Researcher: An isoleucine between two acidic residues marks this site on a (S)-ureidoglycine aminohydrolase cupin domain-containing protein from Actinomycetes.

The target is: MPDLPRVVCADVPHLDLGAPATDALACADRELATHAGVSVGLWEAGPGVDTDIEVDELFVVLSGAGTVTFDDGSSVQLRPGALVRLHAGERTRWEITERLRKLYVA

The starting nanobody is: QVQLQESGGGLVQPGGSLRLSCAASGFDSSIRTSSWVRQAPGEGREWVSTIFLRDDNTYYADSVEGRFTIARDNVKNTLYLLMDSLKSDDTAVYYCARGIHGTLVGNLKYWGQGTQVTVSS

Backbone model:
């Protein structure tokens, strides 16, 4: 079995996530590791609006701007440093105004 | 690694029914969702339905709710889409997909090659 590195990613804010999707908010995603049953990765989305049904997840915004609105009517401003909890089954509406990168734990 | 293969597409008259199947092989413990997504000619990918693997809760796009049913068989590792009351607007290539995030199409990690459904008048 190959050894797992101690450093999972040396530069999380700047890691290249590859070519973005041509639809779906021009998303890009790169899973970095699975550790203790939990996945850690990076996700980006460009400006636009789309909806989702979430899984259990925590994420911290690394860069960018936007708003996520939940089905109970509440909303969260997405700014660098925001740490947000998502519950499985929640319907969300994502409005991204500046290409946003998040680090997620799910 | 997970590999997905759809089947069951075909030509059907409006009001008809079809059942799509998606056989899966391989394993990835990070997968949380199993979904159907469709793409009509010249259009973007449209989310259709998702089943959450933890609790089997199901969700549907408004355009198909009440007409389509998603189901899975864990023993056979197979996902199904039962489509009733089909309309011409349902004509598309249907893909099964699995993801580690929710239902946003750009977040789905594994994709099949698709099966064509044509609803013709």
């Amino acid at each position: 079995m190959p050894d797992l590195p101690r450093v999972v990613c040396a530069d999380v804010p700047h890691l290249d996530l590859g070519a973005p999707a041509t639809d779906a908010l021009a998303c890009a995603d790169r899973e970095l590791a699975t550790h203790a049953g939990v996945s850690v990765g990076l996700w980006e989305a460009g400006p636009g609006v789309d909806t989702d049904i979430e899984v259990d997840e925590l994420f911290v915004v690394l860069s960018g701007a936007g708003t996520v609105t939940f089905d109970d009517g509440s909303s969260v401003q997405l700014r660098p440093g925001a740490l947000v909890r998502l519950h499985a089954g929640e319907r969300t509406r994502w409005e991204i105004t500046e290409r946003l990168r998040k680090l997620y734990v799910a | 690694q997970v590999q997905l293969q759809e089947s069951g597409g075909g030509l059907v008259q409006p009001g008809g029914s079809l059942r799509l199947s998606c056989a899966a092989s391989g394993f990835d413990s990070s997968i949380r969702t199993s979904s159907w997504v469709r793409q009509a000619p010249g259009e973007g990918r449209e989310w259709v339905s998702t089943i959450f693997l933890r609790d089997d809760n199901t969700y549907y796009a408004d355009s198909v709710e009440g007409r389509f049913t998603i189901a899975r068989d864990n023993v056979k590792n197979t996902l199904y889409l039962l489509m009733d009351s089909l309309k011409s607007d349902d004509t598309a290539v249907y893909y099964c997909a699995r993801g580690i995030h929710g239902t946003l199409v750009g977040n789905l990690k594994y994709w099949g090659q698709g099966t064509q459904v044509t609803v013709s008048s």

Modeller: Every structure and binding effect here is computed, not measured. Numbering is sequential along each chain, without an antibody scheme. Each design modifies the template, the best binder so far.

Researcher: In the binder's CDR3, H101 hydrogen-bonds to target D29 and E57 and touches Y104. Will H101V loosen binding?

Modeller: Yes, predicted binding is weaker, so the template stays. Valine keeps only the Y104 contact, probably lacking the ring's reach.

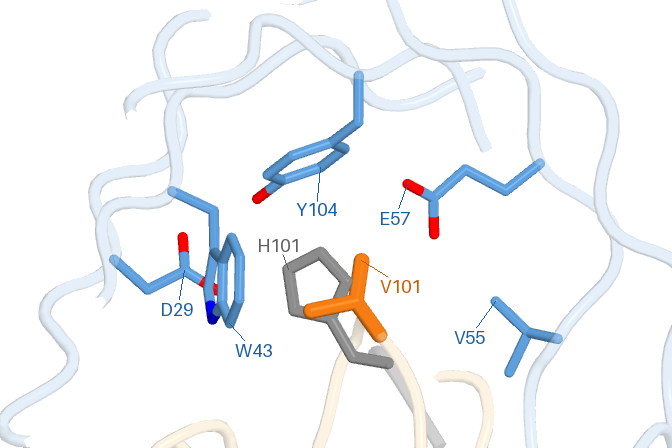
H101V beside target D29, E57 and Y104, with the old side chain gray, the new one orange and target residues blue. These views use one predicted model apiece and draw its polar contacts as dashes; the text counts only contacts that most of the models share.

Researcher: R32 in CDR1 rests against target V55. Is R32K good or bad for binding?

Modeller: Good, by prediction, and this becomes the template. Lysine still meets V55, while binder S30 gains a hydrogen bond to target E31, which may explain the improvement.

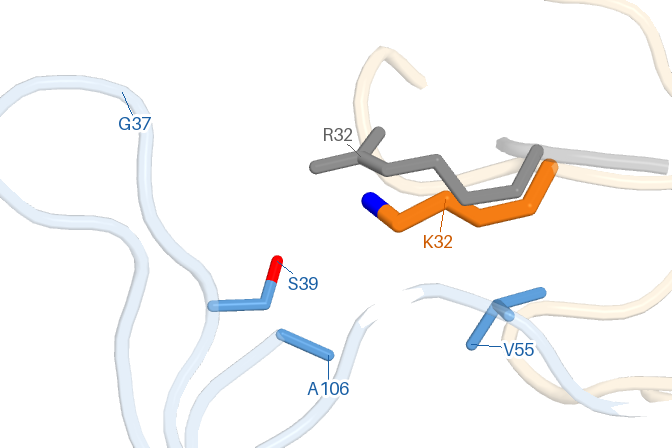
R32K near target G37, S39 and V55.

Researcher: Y59 in CDR2 lies against target I53. Does Y59L compromise binding?

Modeller: Yes, the predicted loss is large. Leucine still touches I53, and binder N107 gains a hydrogen bond to target D52, so the contacts don't explain it.

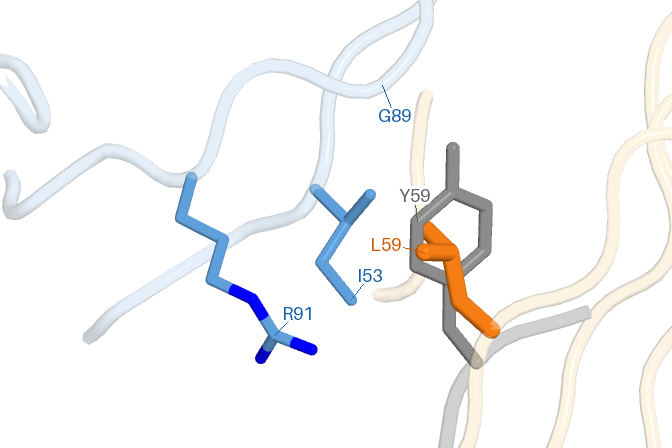
Y59L near target I53, G89 and R91.

Researcher: T103 in CDR3 hydrogen-bonds to target D52 and the backbone of I53, and leans on I53. Will T103H weaken the hold?

Modeller: Yes, a weaker hold is expected. Histidine touches both residues and keeps its backbone bond to D52, but the side-chain bonds disappear. A branched side chain may fit better than a ring.

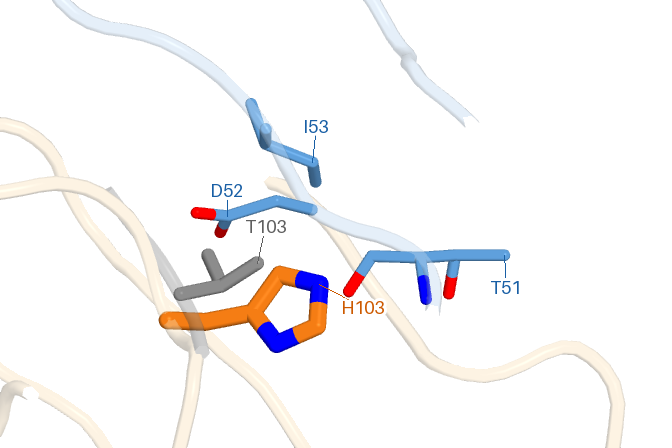
T103H beside target D52 and I53.

Researcher: Neighbouring binder L104 touches target D50 and D52. Is T103I/L104M good or bad?

Modeller: Good in the prediction, and both enter the template. Isoleucine contacts target D52 and I53, methionine additionally reaches L25 and W94, and both keep backbone bonds to D52. Added nonpolar contact plausibly helps, though neither substitution can take sole credit.

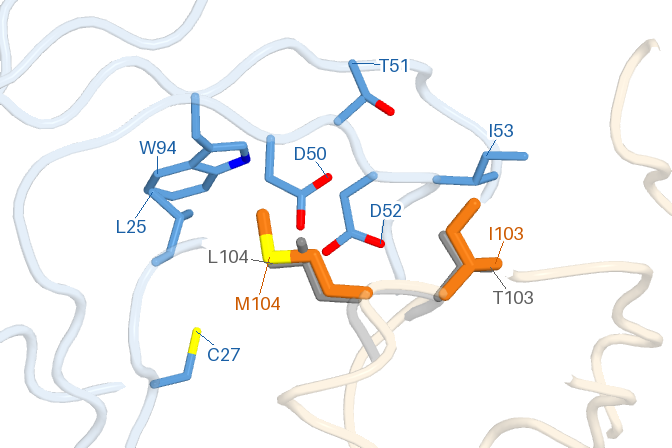
T103I/L104M among target L25, D50, D52, I53 and W94.

Researcher: S29 in CDR1 has no steady contact, while binder H101 now meets target D29 and Y104. Does S29F/H101F compromise binding?

Modeller: No, predicted binding improves, making this the template. F29 settles against target T34 and G37, and F101 against D29, W43 and Y104. Burying more surface may outweigh the lost hydrogen bond to D29, but each ring's share is unknown.

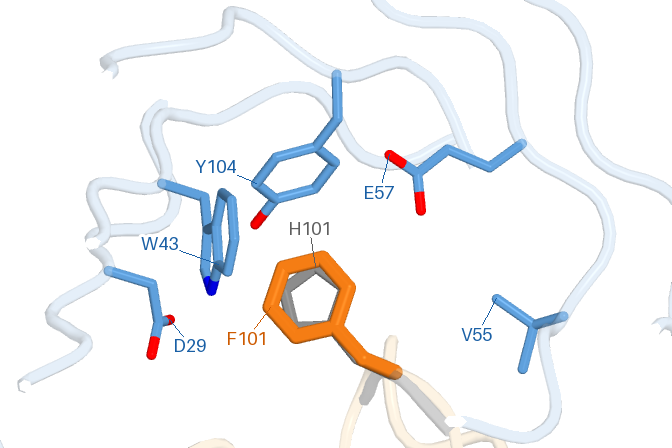
H101F beside target D29, W43 and Y104.

Researcher: Y59Q/F101R replaces the rings on target I53 and on D29, W43 and Y104. Will the target be held less tightly?

Modeller: Yes, far less tightly as modelled. Glutamine bonds to target D56's backbone, and arginine pairs with E57 but approaches positively charged K102. The binder shifts and its F29 loses contact. Repulsion and the missing rings could both contribute.

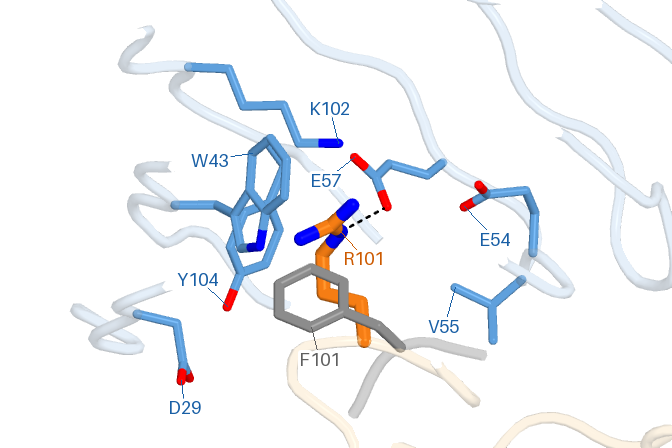
F101R near target W43, E57, K102 and Y104.

Researcher: In CDR3, M104 reaches target L25 and W94, and N107 hydrogen-bonds to target W43. Good or bad: M104L/N107D?

Modeller: Very bad for predicted binding. Leucine loses W94. Aspartate keeps the W43 bond but sits near target D29 and D52, which probably repel it. Binder S30 also loses its hydrogen bond.

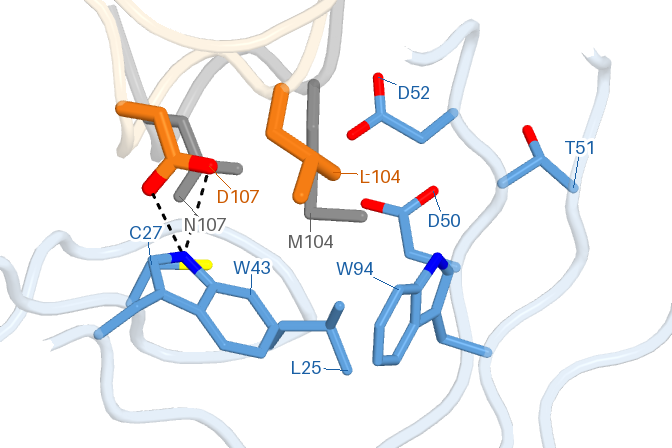
M104L/N107D among target L25, W43, D52 and W94.

Researcher: Binder I103 lies on target D52 and I53, and binder N107 on W43. Does I103T/N107D compromise binding?

Modeller: Yes, severely, according to the prediction. The binder moves, and neither new residue holds a steady contact. Threonine makes contacts in the starting design, so I suspect the added negative charge, though it isn't isolated.

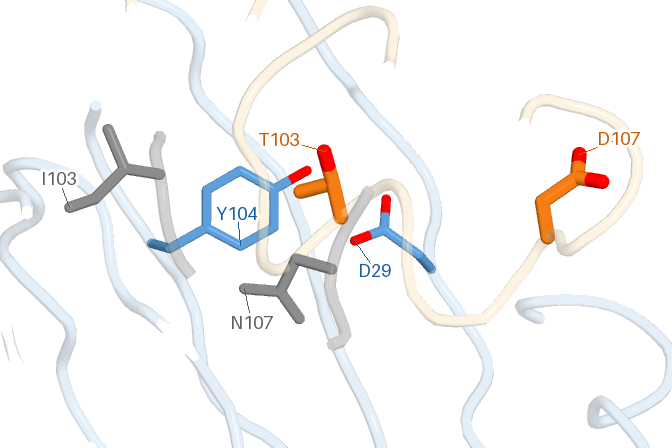
I103T/N107D with target D29 and Y104, the old binder laid onto the new pose.

Researcher: Binder F29 covers target T34 and G37, and binder M104 spans L25, D50, D52 and W94. Will F29Q/M104F loosen binding?

Modeller: Yes, computed binding is much weaker. Glutamine keeps only T34. Phenylalanine picks up target A24, C27 and W43 but misses W94, perhaps because a rigid ring cannot follow methionine's path. Either substitution could be responsible.

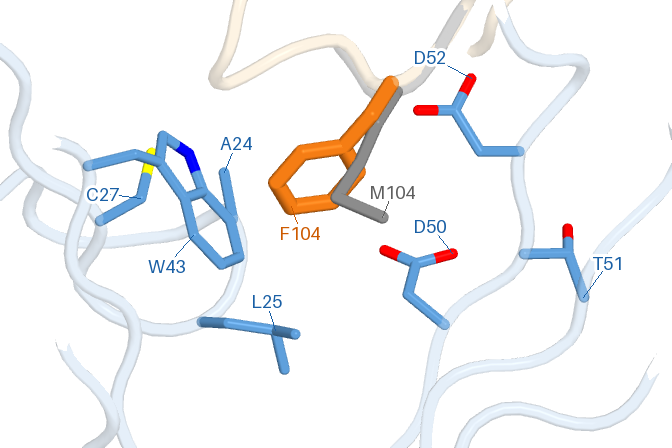
M104F among target A24, L25, C27 and W43.

Researcher: Returning to binder Y59 on target I53, is Y59M good or bad?

Modeller: Bad, the prediction says. Methionine still touches I53, but binder F52 loses target E54. Since leucine also falls short, nonpolar contact alone seems insufficient, and tyrosine's flat ring or hydroxyl may matter.

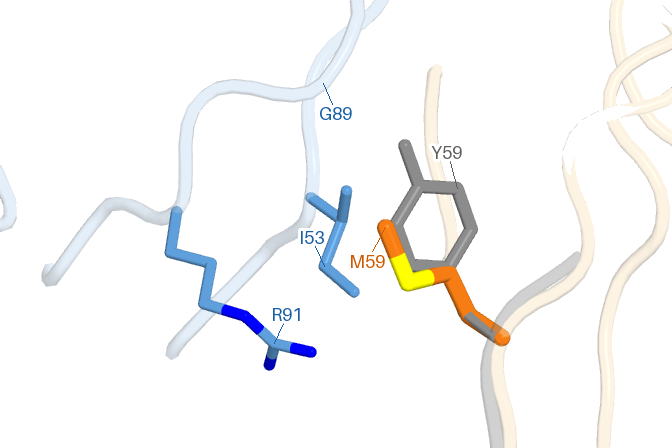
Y59M near target I53, G89 and R91.

Researcher: R54 in CDR2 forms a salt bridge with target D56, and binder F101 meets D29, W43 and Y104. Does R54M/F101M compromise binding?

Modeller: Yes, expected binding falls. M54 only grazes D56, while M101 trades target D29 for K102. Losing the bridge, the ring or both probably outweighs contacts gained elsewhere in CDR3.

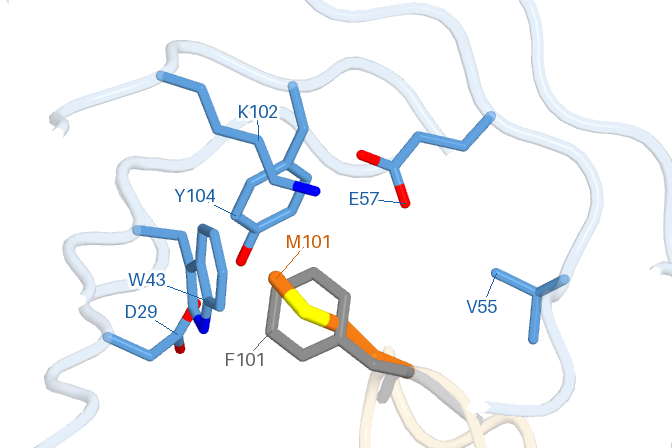
F101M beside target D29, W43, K102 and Y104.

Researcher: Binder K32 and Y59 touch target V55 and I53, respectively. Will K32R/Y59K weaken the hold?

Modeller: Yes, greatly in the prediction. No reliable placement emerges, so there are no contacts to interpret. The result is consistent with undoing a helpful substitution while again removing the tyrosine.

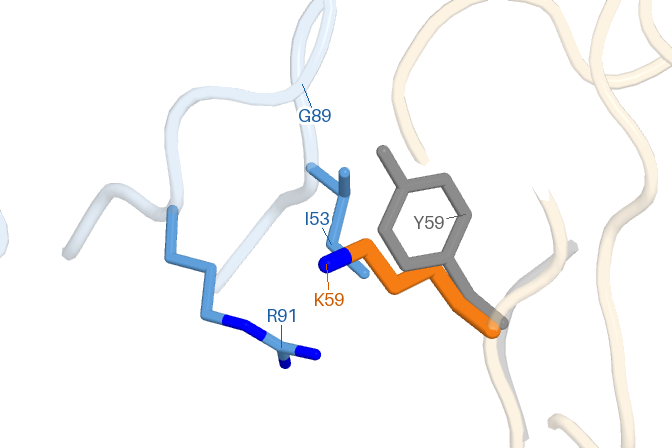
Y59K laid onto the earlier design's pose, near target I53, G89 and R91.

Researcher: Binder F29 sits on target T34 and G37, while G102 in CDR3 brushes D52, I53 and V55. Is F29T/G102S good or bad?

Modeller: Very bad, as computed. Serine hydrogen-bonds to D52, but threonine merely skims target E31, and binder S30 loses its bond there. The cost may lie in removing the ring, crowding the glycine's position, or both.

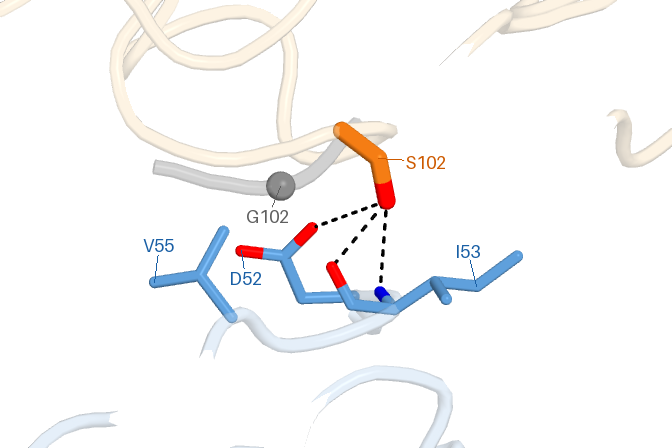
G102S beside target D52, I53 and V55.

Researcher: Binder S30 bonds to target E31, and G106 in CDR3 lightly touches target A21, D23 and C27. Does S30F/G106M compromise binding?

Modeller: Yes, predicted binding drops sharply. Phenylalanine spreads over target T34, G37, V38 and S39, and methionine meets C27. However, the E31 bond goes and binder F29 loses G37, so the adjacent rings may compete for one patch.

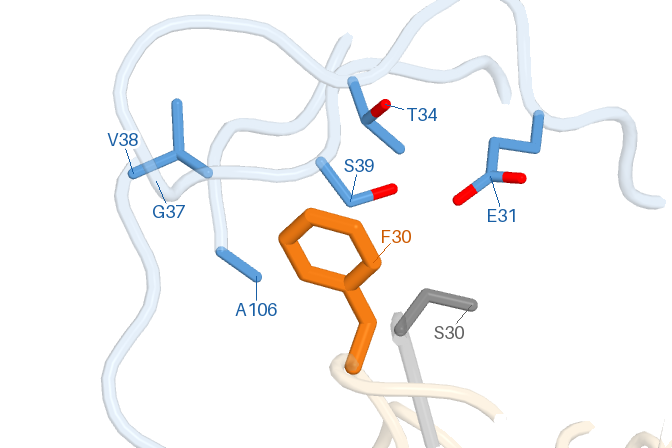
S30F near target E31, T34, G37, V38 and S39.

Researcher: T33 in CDR1 only grazes target V55. Will T33E loosen binding?

Modeller: Yes, the modelled loss is large, and the binder's position becomes uncertain. A longer, negative side chain plausibly suits neither the nonpolar valine nor its acidic neighbours.

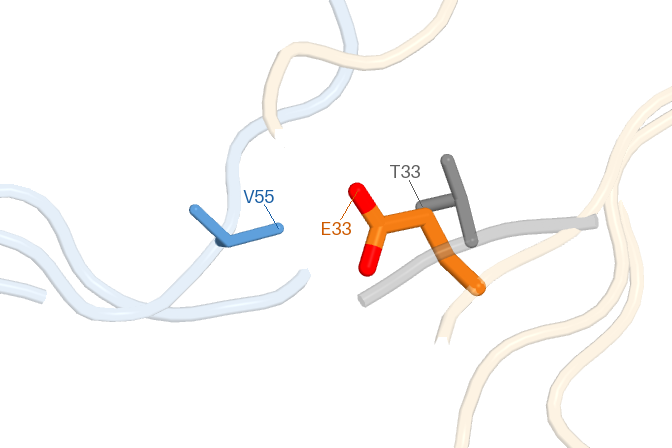
T33E laid onto the earlier design's pose, beside target V55.

Researcher: F52 in CDR2 lies across target I53, E54 and V55, and binder G102 skims the same stretch. Good or bad: F52Y/G102K?

Modeller: Very bad, by prediction. Tyrosine retains only V55. The new lysine forms salt bridges with target D52 and E54 but approaches the target's own K102. The binder shifts and its F29 loses contact, suggesting that accommodating the larger residues costs more than the bridges return.

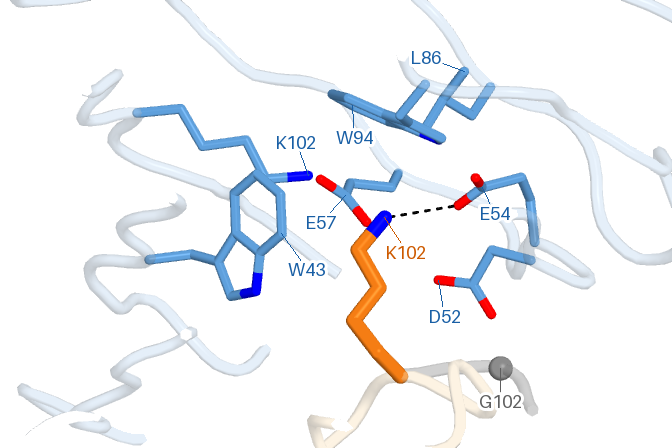
G102K among target D52, E54 and K102.

Researcher: In CDR3, I100 brushes target D29, V55 and Y104, and G106 brushes A21, D23 and C27. Does I100L/G106N compromise binding?

Modeller: Yes, much weaker binding is expected. Leucine makes only glancing contacts, asparagine presses closer to glycine's partners, and binder F29 loses target G37. These changes hardly explain so large a loss, but the loop may need glycine's backbone freedom.

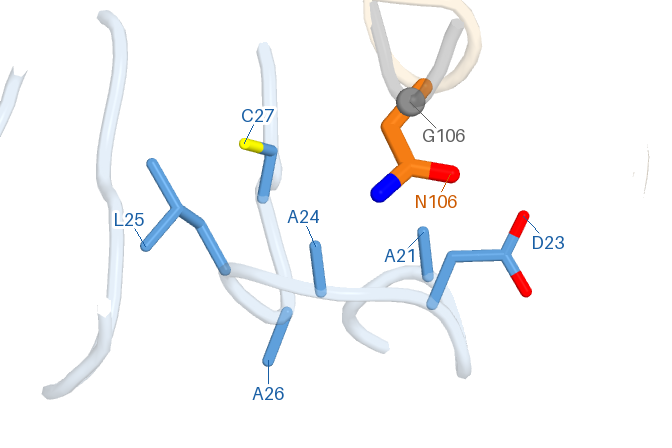
G106N beside target A21, D23 and C27.

Researcher: Which design is best overall?

Modeller: The template carrying S29F/R32K/H101F/T103I/L104M, predicted to bind far better than the start, with a confidently modelled interface.

Its sequence is: QVQLQESGGGLVQPGGSLRLSCAASGFDFSIKTSSWVRQAPGEGREWVSTIFLRDDNTYYADSVEGRFTIARDNVKNTLYLLMDSLKSDDTAVYYCARGIFGIMVGNLKYWGQGTQVTVSS

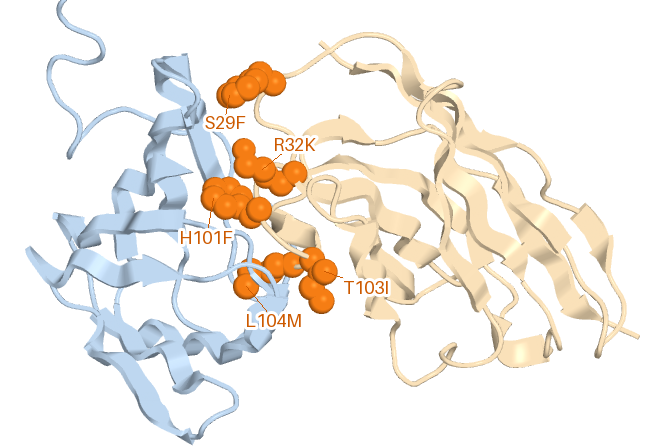
The final complex, with the target pale blue, the binder pale orange and side chains differing from the start as orange spheres.

Researcher: What does this target want from a binder?

Modeller: Despite the site's acidity, the predictions favor nonpolar side chains in CDR3: aromatic F101 against target W43 and Y104, branched I103 on I53, and flexible M104 reaching L25 and W94, with backbone bonds to D52. In CDR1, F29 covers target T34 and G37. Those four arrive in pairs, and only the gain from binder K32, on target V55, is isolated.

The favored design also keeps binder rings W47, F52 and Y59 around target I53. Binder R45, R54 and K109 pair with target D23, D56 and E31, respectively, while binder S30 and N107 hydrogen-bond to E31 and W43.

The predictions argue against replacing binder Y59 or putting an acid at position 33. On paired evidence only, they also disfavor an acid at binder position 107, losing the rings at 29 and 101, and enlarging G102 or G106, even when that adds contacts.